# Exploring a nanobody interface with a helix-turn-helix protein

The target was a helix-turn-helix type 11 domain-containing protein from Aliarcobacter cryaerophilus, possibly just one domain of it. The binder was a 125-residue nanobody, numbered here sequentially along its chain rather than by an antibody scheme.

Target sequence: MEHDKLATRLSLIIYKLNQGERLTIESLAHEFGVSRRTIERDMARFSYFDIKKEGKEFFLDEIAVGKLNFDDIKNFAIFSGIKSLFPSLTNQFLK

Starting nanobody: QVQLVESGGGVVQTGDSLMLSCTVSGHTSSISIMGWFRQTPRKQREFVAAIRVSDSFTIYGNSVKGRFTVSRDNAKNMVYLRMNSLKPEDTAVYFCAVQEKGDDDYLYFDPDSYWGQGTQVTVSS

The two are predicted to dock like this:
Amino acid sequence: MEHDKLATRLSLIIYKLNQGERLTIESLAHEFGVSRRTIERDMARFSYFDIKKEGKEFFLDEIAVGKLNFDDIKNFAIFSGIKSLFPSLTNQFLK
Amino acid sequence: QVQLVESGGGVVQTGDSLMLSCTVSGHTSSISIMGWFRQTPRKQREFVAAIRVSDSFTIYGNSVKGRFTVSRDNAKNMVYLRMNSLKPEDTAVYFCAVQEKGDDDYLYFDPDSYWGQGTQVTVSS
């Protein structure tokens, strides 16, 4: 139950970043109906990705946008232990 | 109650290899992942590599895949970063990090992780 909510939220956040969106803790907390601390923890879970911060905004470097591939997603899911994330991220990255 | 001491930094030339070491001491029984980050002036800390304690599964940042290898010595509580084919872009302060397993069983680094003081690596053209 908690894993389903987490996997859905993380997959949507990484999808947005991979589309080139610039995200804030405040906008994500509002969108998902969770605390700022929850979103801060989510962003820490992406510690293995090169997510940049400029002021309050988080984003992927322009050269990285759209370049997260299947192996990156797989390795992240396996290493982190969030294996339910793998199908969700794969579905969103398939057109 | 975990202490981290990096060593092995220095000045090398493009194409050289270098091995960094991190000695992990204190209460280490709950440590779940160990890894390396790096930082240059004006840039945010960048993930380099990590190794999972339970099974030695490794993960690498895209800029270092194929060139760097993370490993550990369980008997000595050490984690290593072997850096091959060094480029000027690899110039940075390298930080060792470890994380204890939290309540949610997911493995990641955060500001509450244990961080070393860093060791400088400088790669000349």

The site on the target included a helical stretch carrying A44 and R45, the following loop with S47 and Y48, and a greasy patch at I78 and F79 leading into the S80 to K83 loop. The nanobody met it with CDR2, CDR3, a little of CDR1 and several framework residues.

All structures and binding outcomes here were computed, not measured. Each mutant was built on and compared with the best design so far, called the parent.

## 1. R52->T and D104->E

Predicted binding was sharply reduced. In CDR2, R52 had lain against target F79 and hydrogen bonded to the backbone of target I78 and F79, a reach threonine lacks. In CDR3, D104 had formed a salt bridge with target R45. The mutant could not be placed reliably, and either substitution may have been responsible.

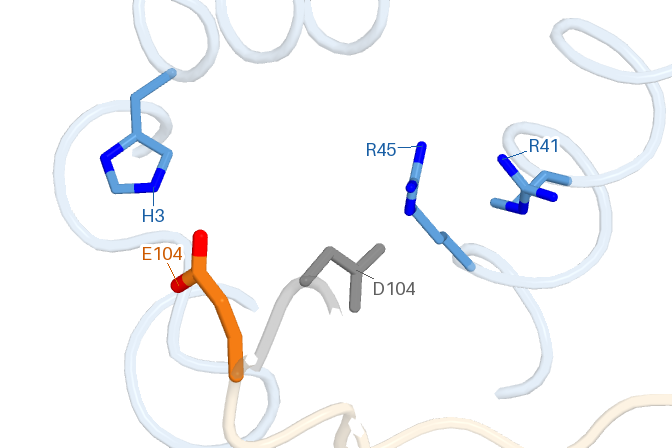
D104->E near target H3, R41 and R45, overlaid on the parent's pose, with the old side chain gray, the new one orange and target residues blue. Dashes in these pictures mark polar contacts in a single prediction; only those that persist from model to model count as bonds in the text.

## 2. Y106->L, L107->I and F109->Y

This CDR3 mutant was predicted to bind far more weakly. Y106 had rested on target L6, G81 and I82, while the backbones of L107 and F109 had hydrogen bonded to target Y48, S80 and S47. Branching near the backbone, as in isoleucine, might disturb such bonds, but with no dependable pose the cause stayed open.

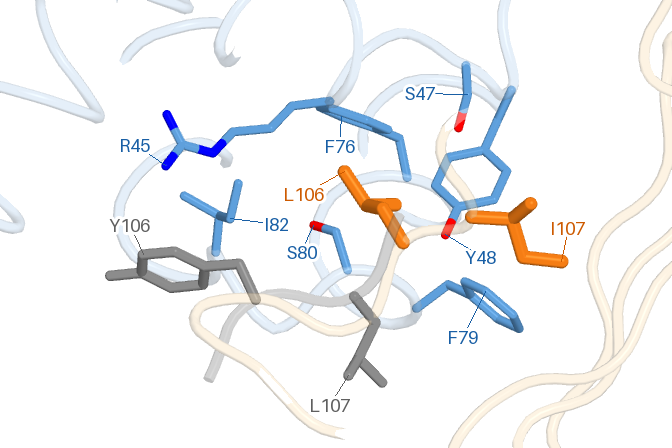
Y106->L and L107->I on the parent's pose, near target R45, Y48, S80 and I82.

## 3. Y106->G

Predicted binding was essentially unchanged. Glycine gave up the ring's contacts with target L6, G81 and I82 and only grazed target R45. Backbone hydrogen bonds from L107, Y108 and F109 went too. That so much could go suggested the tyrosine was dispensable, though the contacts did not show what compensated. The parent stayed.

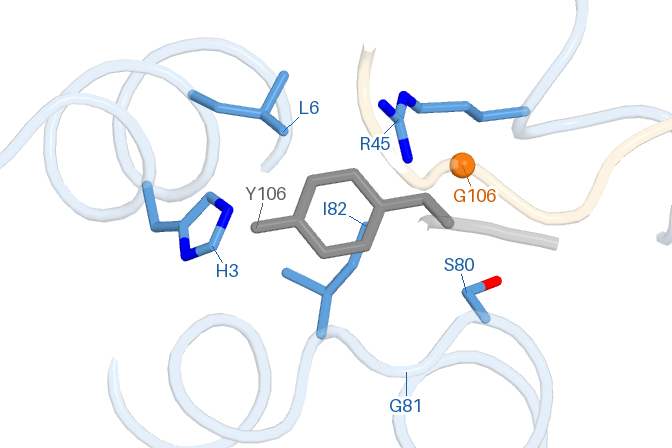
Y106->G with target L6, R45, G81 and I82 nearby.

## 4. Y106->R

Predicted binding was improved, and this mutant became the parent. Unlike the tyrosine, the arginine held no lasting contact with the target. A50 also left target F79, and L107 lost its backbone bond to target S80. These losses do not explain the gain.

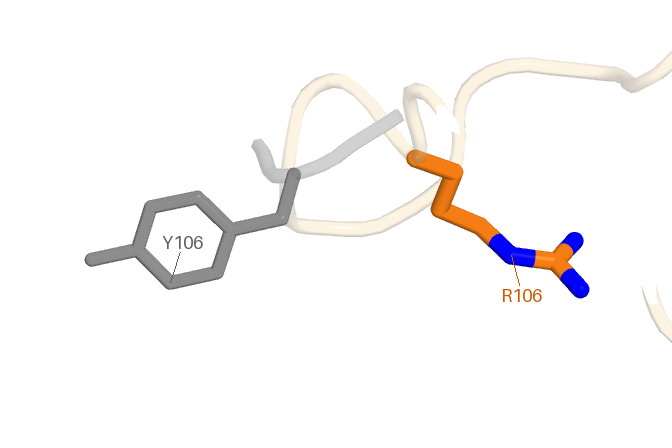
Y106->R, with the old binder laid onto the new pose and no target residue close enough to draw.

## 5. E100->R, K101->R and D105->E

The predicted effect was positive, and all three substitutions were carried forward. None of these CDR3 positions touched the target steadily, before or after. The added positive charge or longer side chains may have influenced the loop's shape, but no single substitution could be credited.

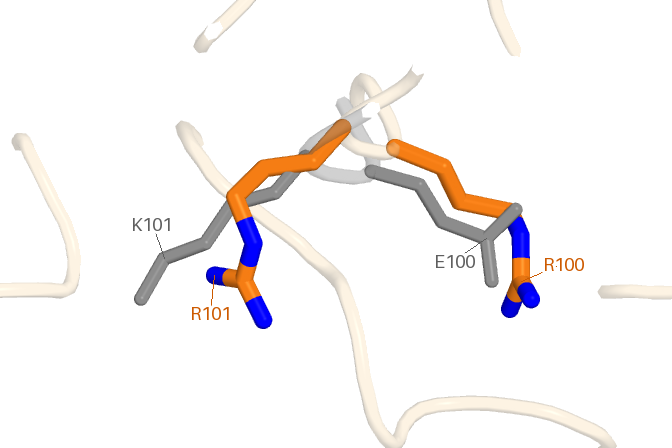
E100->R and K101->R, with no target residue close enough to draw.

## 6. R52->F and F57->P

The predicted effect was strongly negative, with no trustworthy pose. Both CDR2 residues had gripped the patch at target I78 and F79. Phenylalanine cannot donate arginine's side-chain hydrogen bonds, and proline removes a ring while constraining the backbone, so either could have loosened that grip.

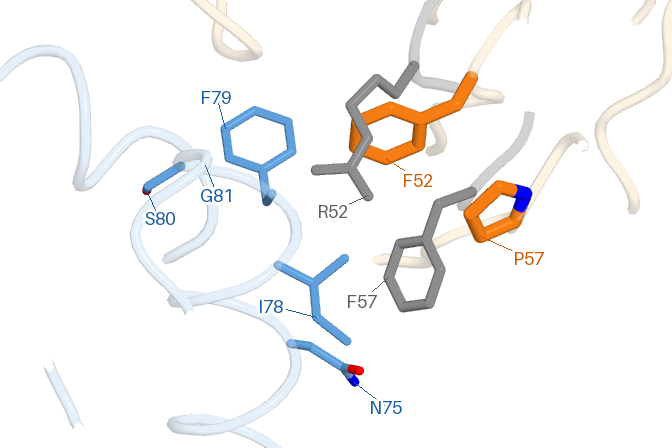
R52->F and F57->P beside target N75, I78 and F79.

## 7. Y108->H

This single substitution greatly reduced predicted binding. Y108, in CDR3, had lain against target A44 and R45, with its backbone bonded to target Y48. Histidine kept the packing, but the hydrogen bond disappeared and the pose shifted. The larger tyrosine ring probably helped seat the loop where that bond could form.

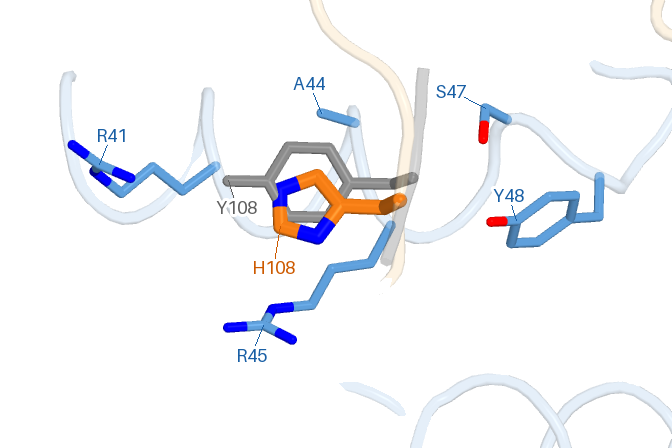
Y108->H among target A44, R45 and Y48.

## 8. R52->K, L107->A and Y108->N

Predicted binding fell steeply, and no clear pose emerged. Lysine kept the charge of R52 but not the flat, multi-donor group suited to the backbone of target I78 and F79. Alanine shortened the side chain that had met target S80, and asparagine removed the ring from target A44 and R45. Their effects could not be separated.

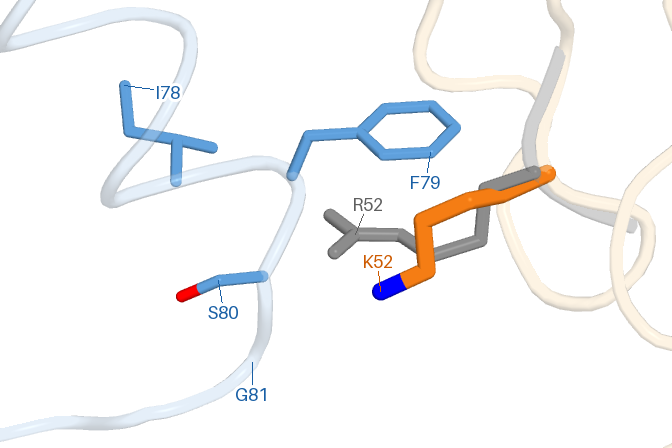
R52->K on the parent's pose, beside target I78, F79, S80 and G81.

## 9. Y108->L and F109->L

The mutant was predicted to bind much more weakly and could not be positioned with confidence. Y108 had covered target A44 and R45, and F109 had leaned on target Y48. Leucine is hydrophobic but has no flat face, so greasiness alone seemed insufficient at one or both positions.

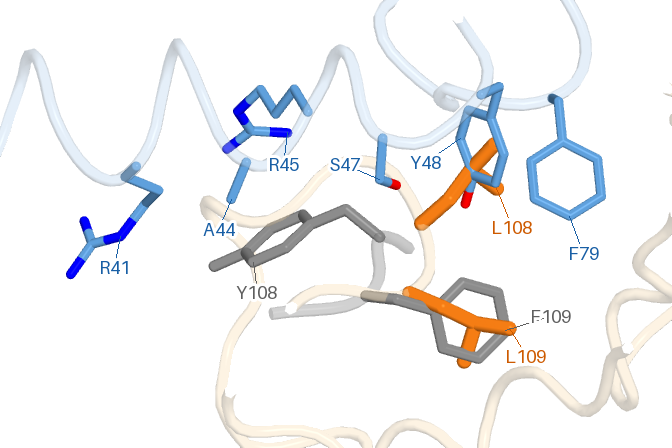
Y108->L and F109->L on the parent's pose, near target A44, R45, S47 and Y48.

## 10. F57->I and F109->V

Predicted binding was heavily reduced. F57 had covered target I78 and F79, while F109 had met target Y48. Smaller, branched side chains plausibly pair less well with those aromatic residues, although the uncertain pose left it unclear which loss mattered.

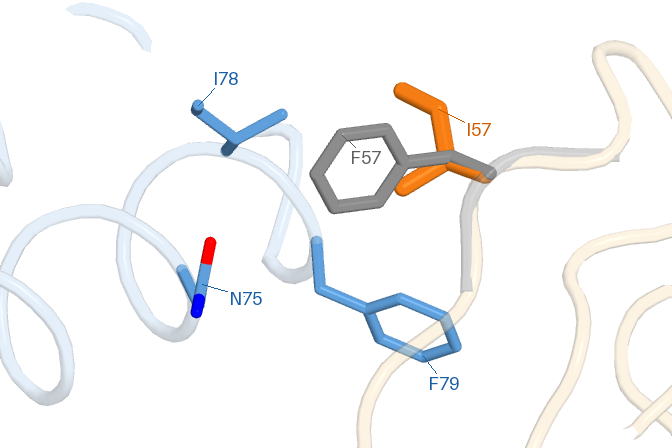
F57->I on the parent's pose, next to target N75, I78 and F79.

## 11. S29->F, F57->D and Y108->I

The predicted effect was large and negative, leaving no reliable pose. S29, in CDR1, had made no stable contact. Aspartate put a charge where F57 had met greasy target I78 and F79, and isoleucine replaced the ring against target A44 and R45. Those two looked the likelier culprits, but neither was isolated.

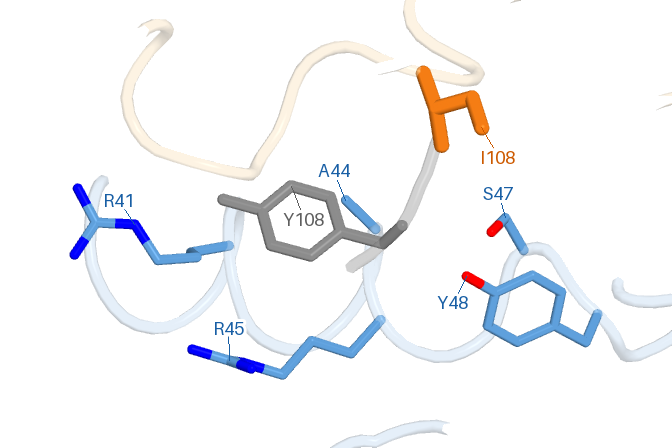
Y108->I on the parent's pose, near target A44, R45 and Y48.

## 12. D110->V

Predicted binding was reduced, though not drastically. Both side chains at this CDR3 position merely brushed target A44, so the contacts offered no explanation. Aspartate may have suited the loop's shape or its exposure to water better.

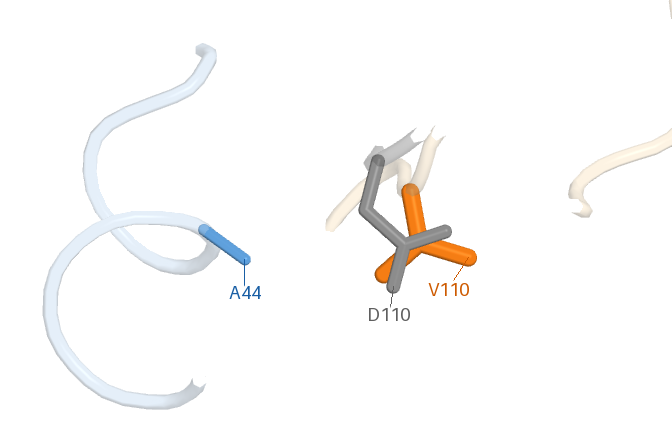
D110->V beside target A44.

## 13. D104->S, L107->M and Y108->K

This mutant was predicted to bind far more weakly, and its placement was uncertain. Serine removed the salt bridge to target R45, while lysine brought a like charge to where Y108 had rested on that arginine. Methionine changed the side chain facing target S80. Repulsion may have contributed, but the blame could not be divided.

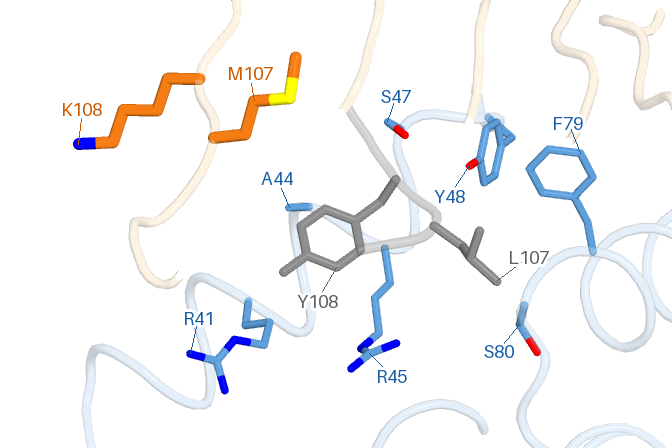
L107->M and Y108->K on the parent's pose, near target R45, Y48 and S80.

## 14. T28->I and R106->G

The pair was predicted to bind more tightly and became the parent. Position 28, in CDR1, stayed clear of the target, and G106 lightly touched target S80 and I82, where arginine had made no steady contact. The notable change was next door. E105 now lay on target L6 and I82, hydrogen bonding through its backbone to target R45 and through its side chain to the backbone of target K83. A50 also returned to target F79.

Glycine's flexibility may have let the loop settle. Yet glycine had been neutral in mutant 3, before E105 was present, so any benefit probably depended on its neighbors, and T28->I may also have contributed.

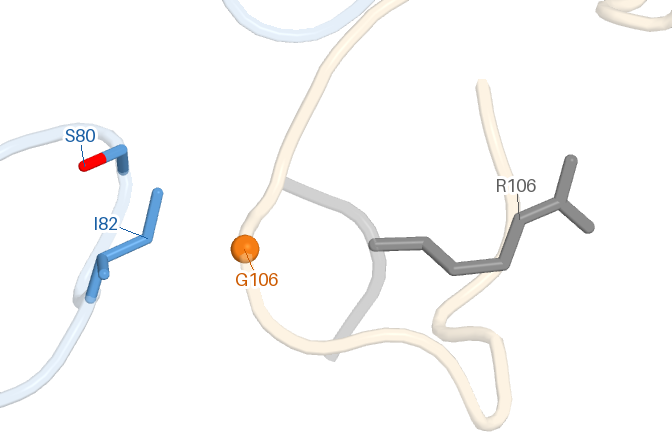
R106->G near target S80 and I82, with the old binder laid onto the new pose.

## 15. E105->D

Predicted binding was sharply reduced. Aspartate formed a salt bridge with target R45 but gave up glutamate's contacts with target L6, I82 and K83. L107 gained packing against target S80, while Y108 lost its backbone bond to target Y48. In this parent, reach apparently mattered more than a new charge pair.

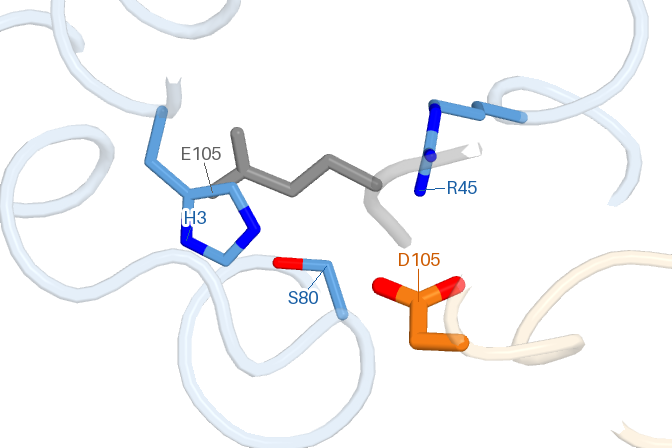
E105->D near target H3, R45 and S80, with the old binder laid onto the new pose.

## 16. D104->T

The predicted effect was strongly negative. In this parent D104 only skimmed target R41 and R45, yet with threonine, which made no stable contact, the pose shifted. I33 left target F79 and Q44 lost its bond to target K53. New contacts from F47 and L107 to target F79, and from N62 to target D72, did not compensate. The negative charge may have helped orient the loop.

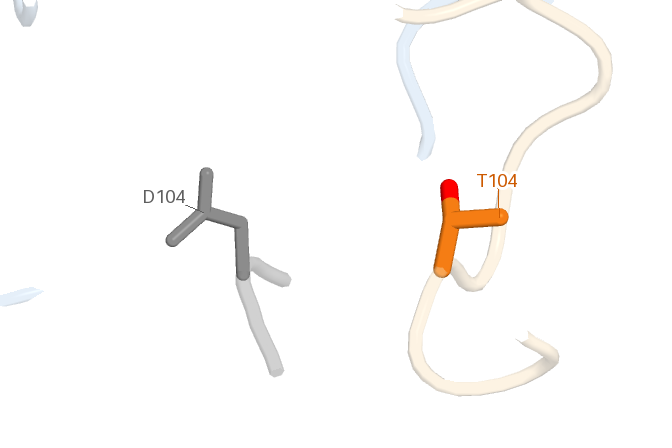
D104->T, with the old binder laid onto the new pose and no target residue close enough to draw.

## 17. G106->A

One added methyl group greatly reduced predicted binding. Alanine pressed against target R45 and I82, more contact than glycine had made, but E105 lost its hydrogen bonds and its packing on target I82. Larger residues had been tolerated here earlier, so the crowding was probably specific to this loop arrangement.

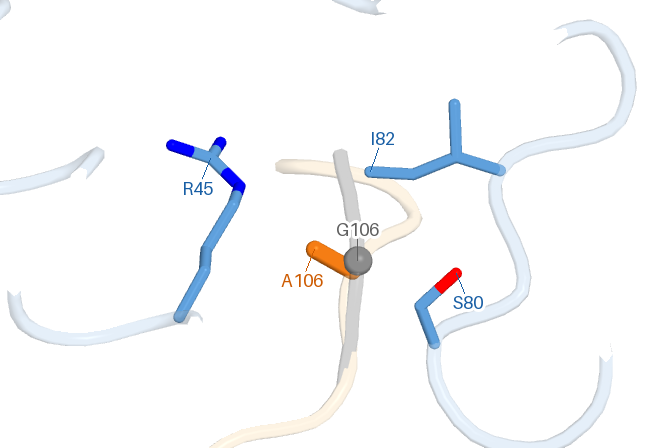
G106->A among target R45, S80 and I82.

## 18. D104->H

The mutant was predicted to bind much more weakly. Histidine lost the light touch on target R41 and R45, and the pose moved much as it had with threonine, pulling I33 and A50 off target F79. Two unlike replacements giving similar shifts pointed to the loss of aspartate itself.

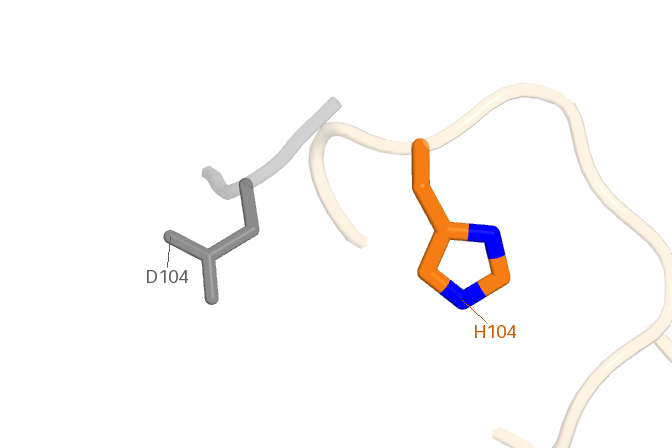
D104->H, with the old binder laid onto the new pose and no target residue close enough to draw.

## The resulting design

Mutant 14 was the best overall, carrying T28->I, E100->R, K101->R, D105->E and Y106->G. Its predicted binding was greatly improved over the start, with a confidently modelled interface.

Final nanobody: QVQLVESGGGVVQTGDSLMLSCTVSGHISSISIMGWFRQTPRKQREFVAAIRVSDSFTIYGNSVKGRFTVSRDNAKNMVYLRMNSLKPEDTAVYFCAVQRRGDDEGLYFDPDSYWGQGTQVTVSS

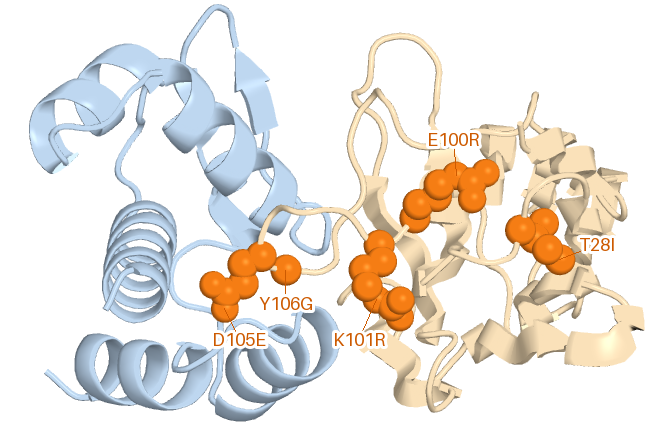
The final complex, with the target pale blue, the binder pale orange and side chains that differ from the start as orange spheres.

## What this target wants

The predictions favored a close wrap around target F79, supplied by binder I33, A50, R52, F57 and I59, with arginine bonding to the target backbone and phenylalanine covering the greasy patch. Around target A44 to Y48, they favored backbone hydrogen bonds from binder L107, Y108 and F109, with tyrosine at 108 and probably phenylalanine at 109. R52, F57, L107 and F109 were only changed in combinations, so their individual needs are less certain. Framework Q44 and K65 added untested contacts with target K53 and D72.

In the final CDR3, the predictions favored aspartate at 104 near the target's arginines, glutamate at 105 to reach target L6, I82 and K83, glycine at 106 to leave it room, and aspartate over valine at 110. They disfavored replacing the interface aromatics, removing the charge at 104, shortening 105 or filling in 106, even when doing so created a new contact.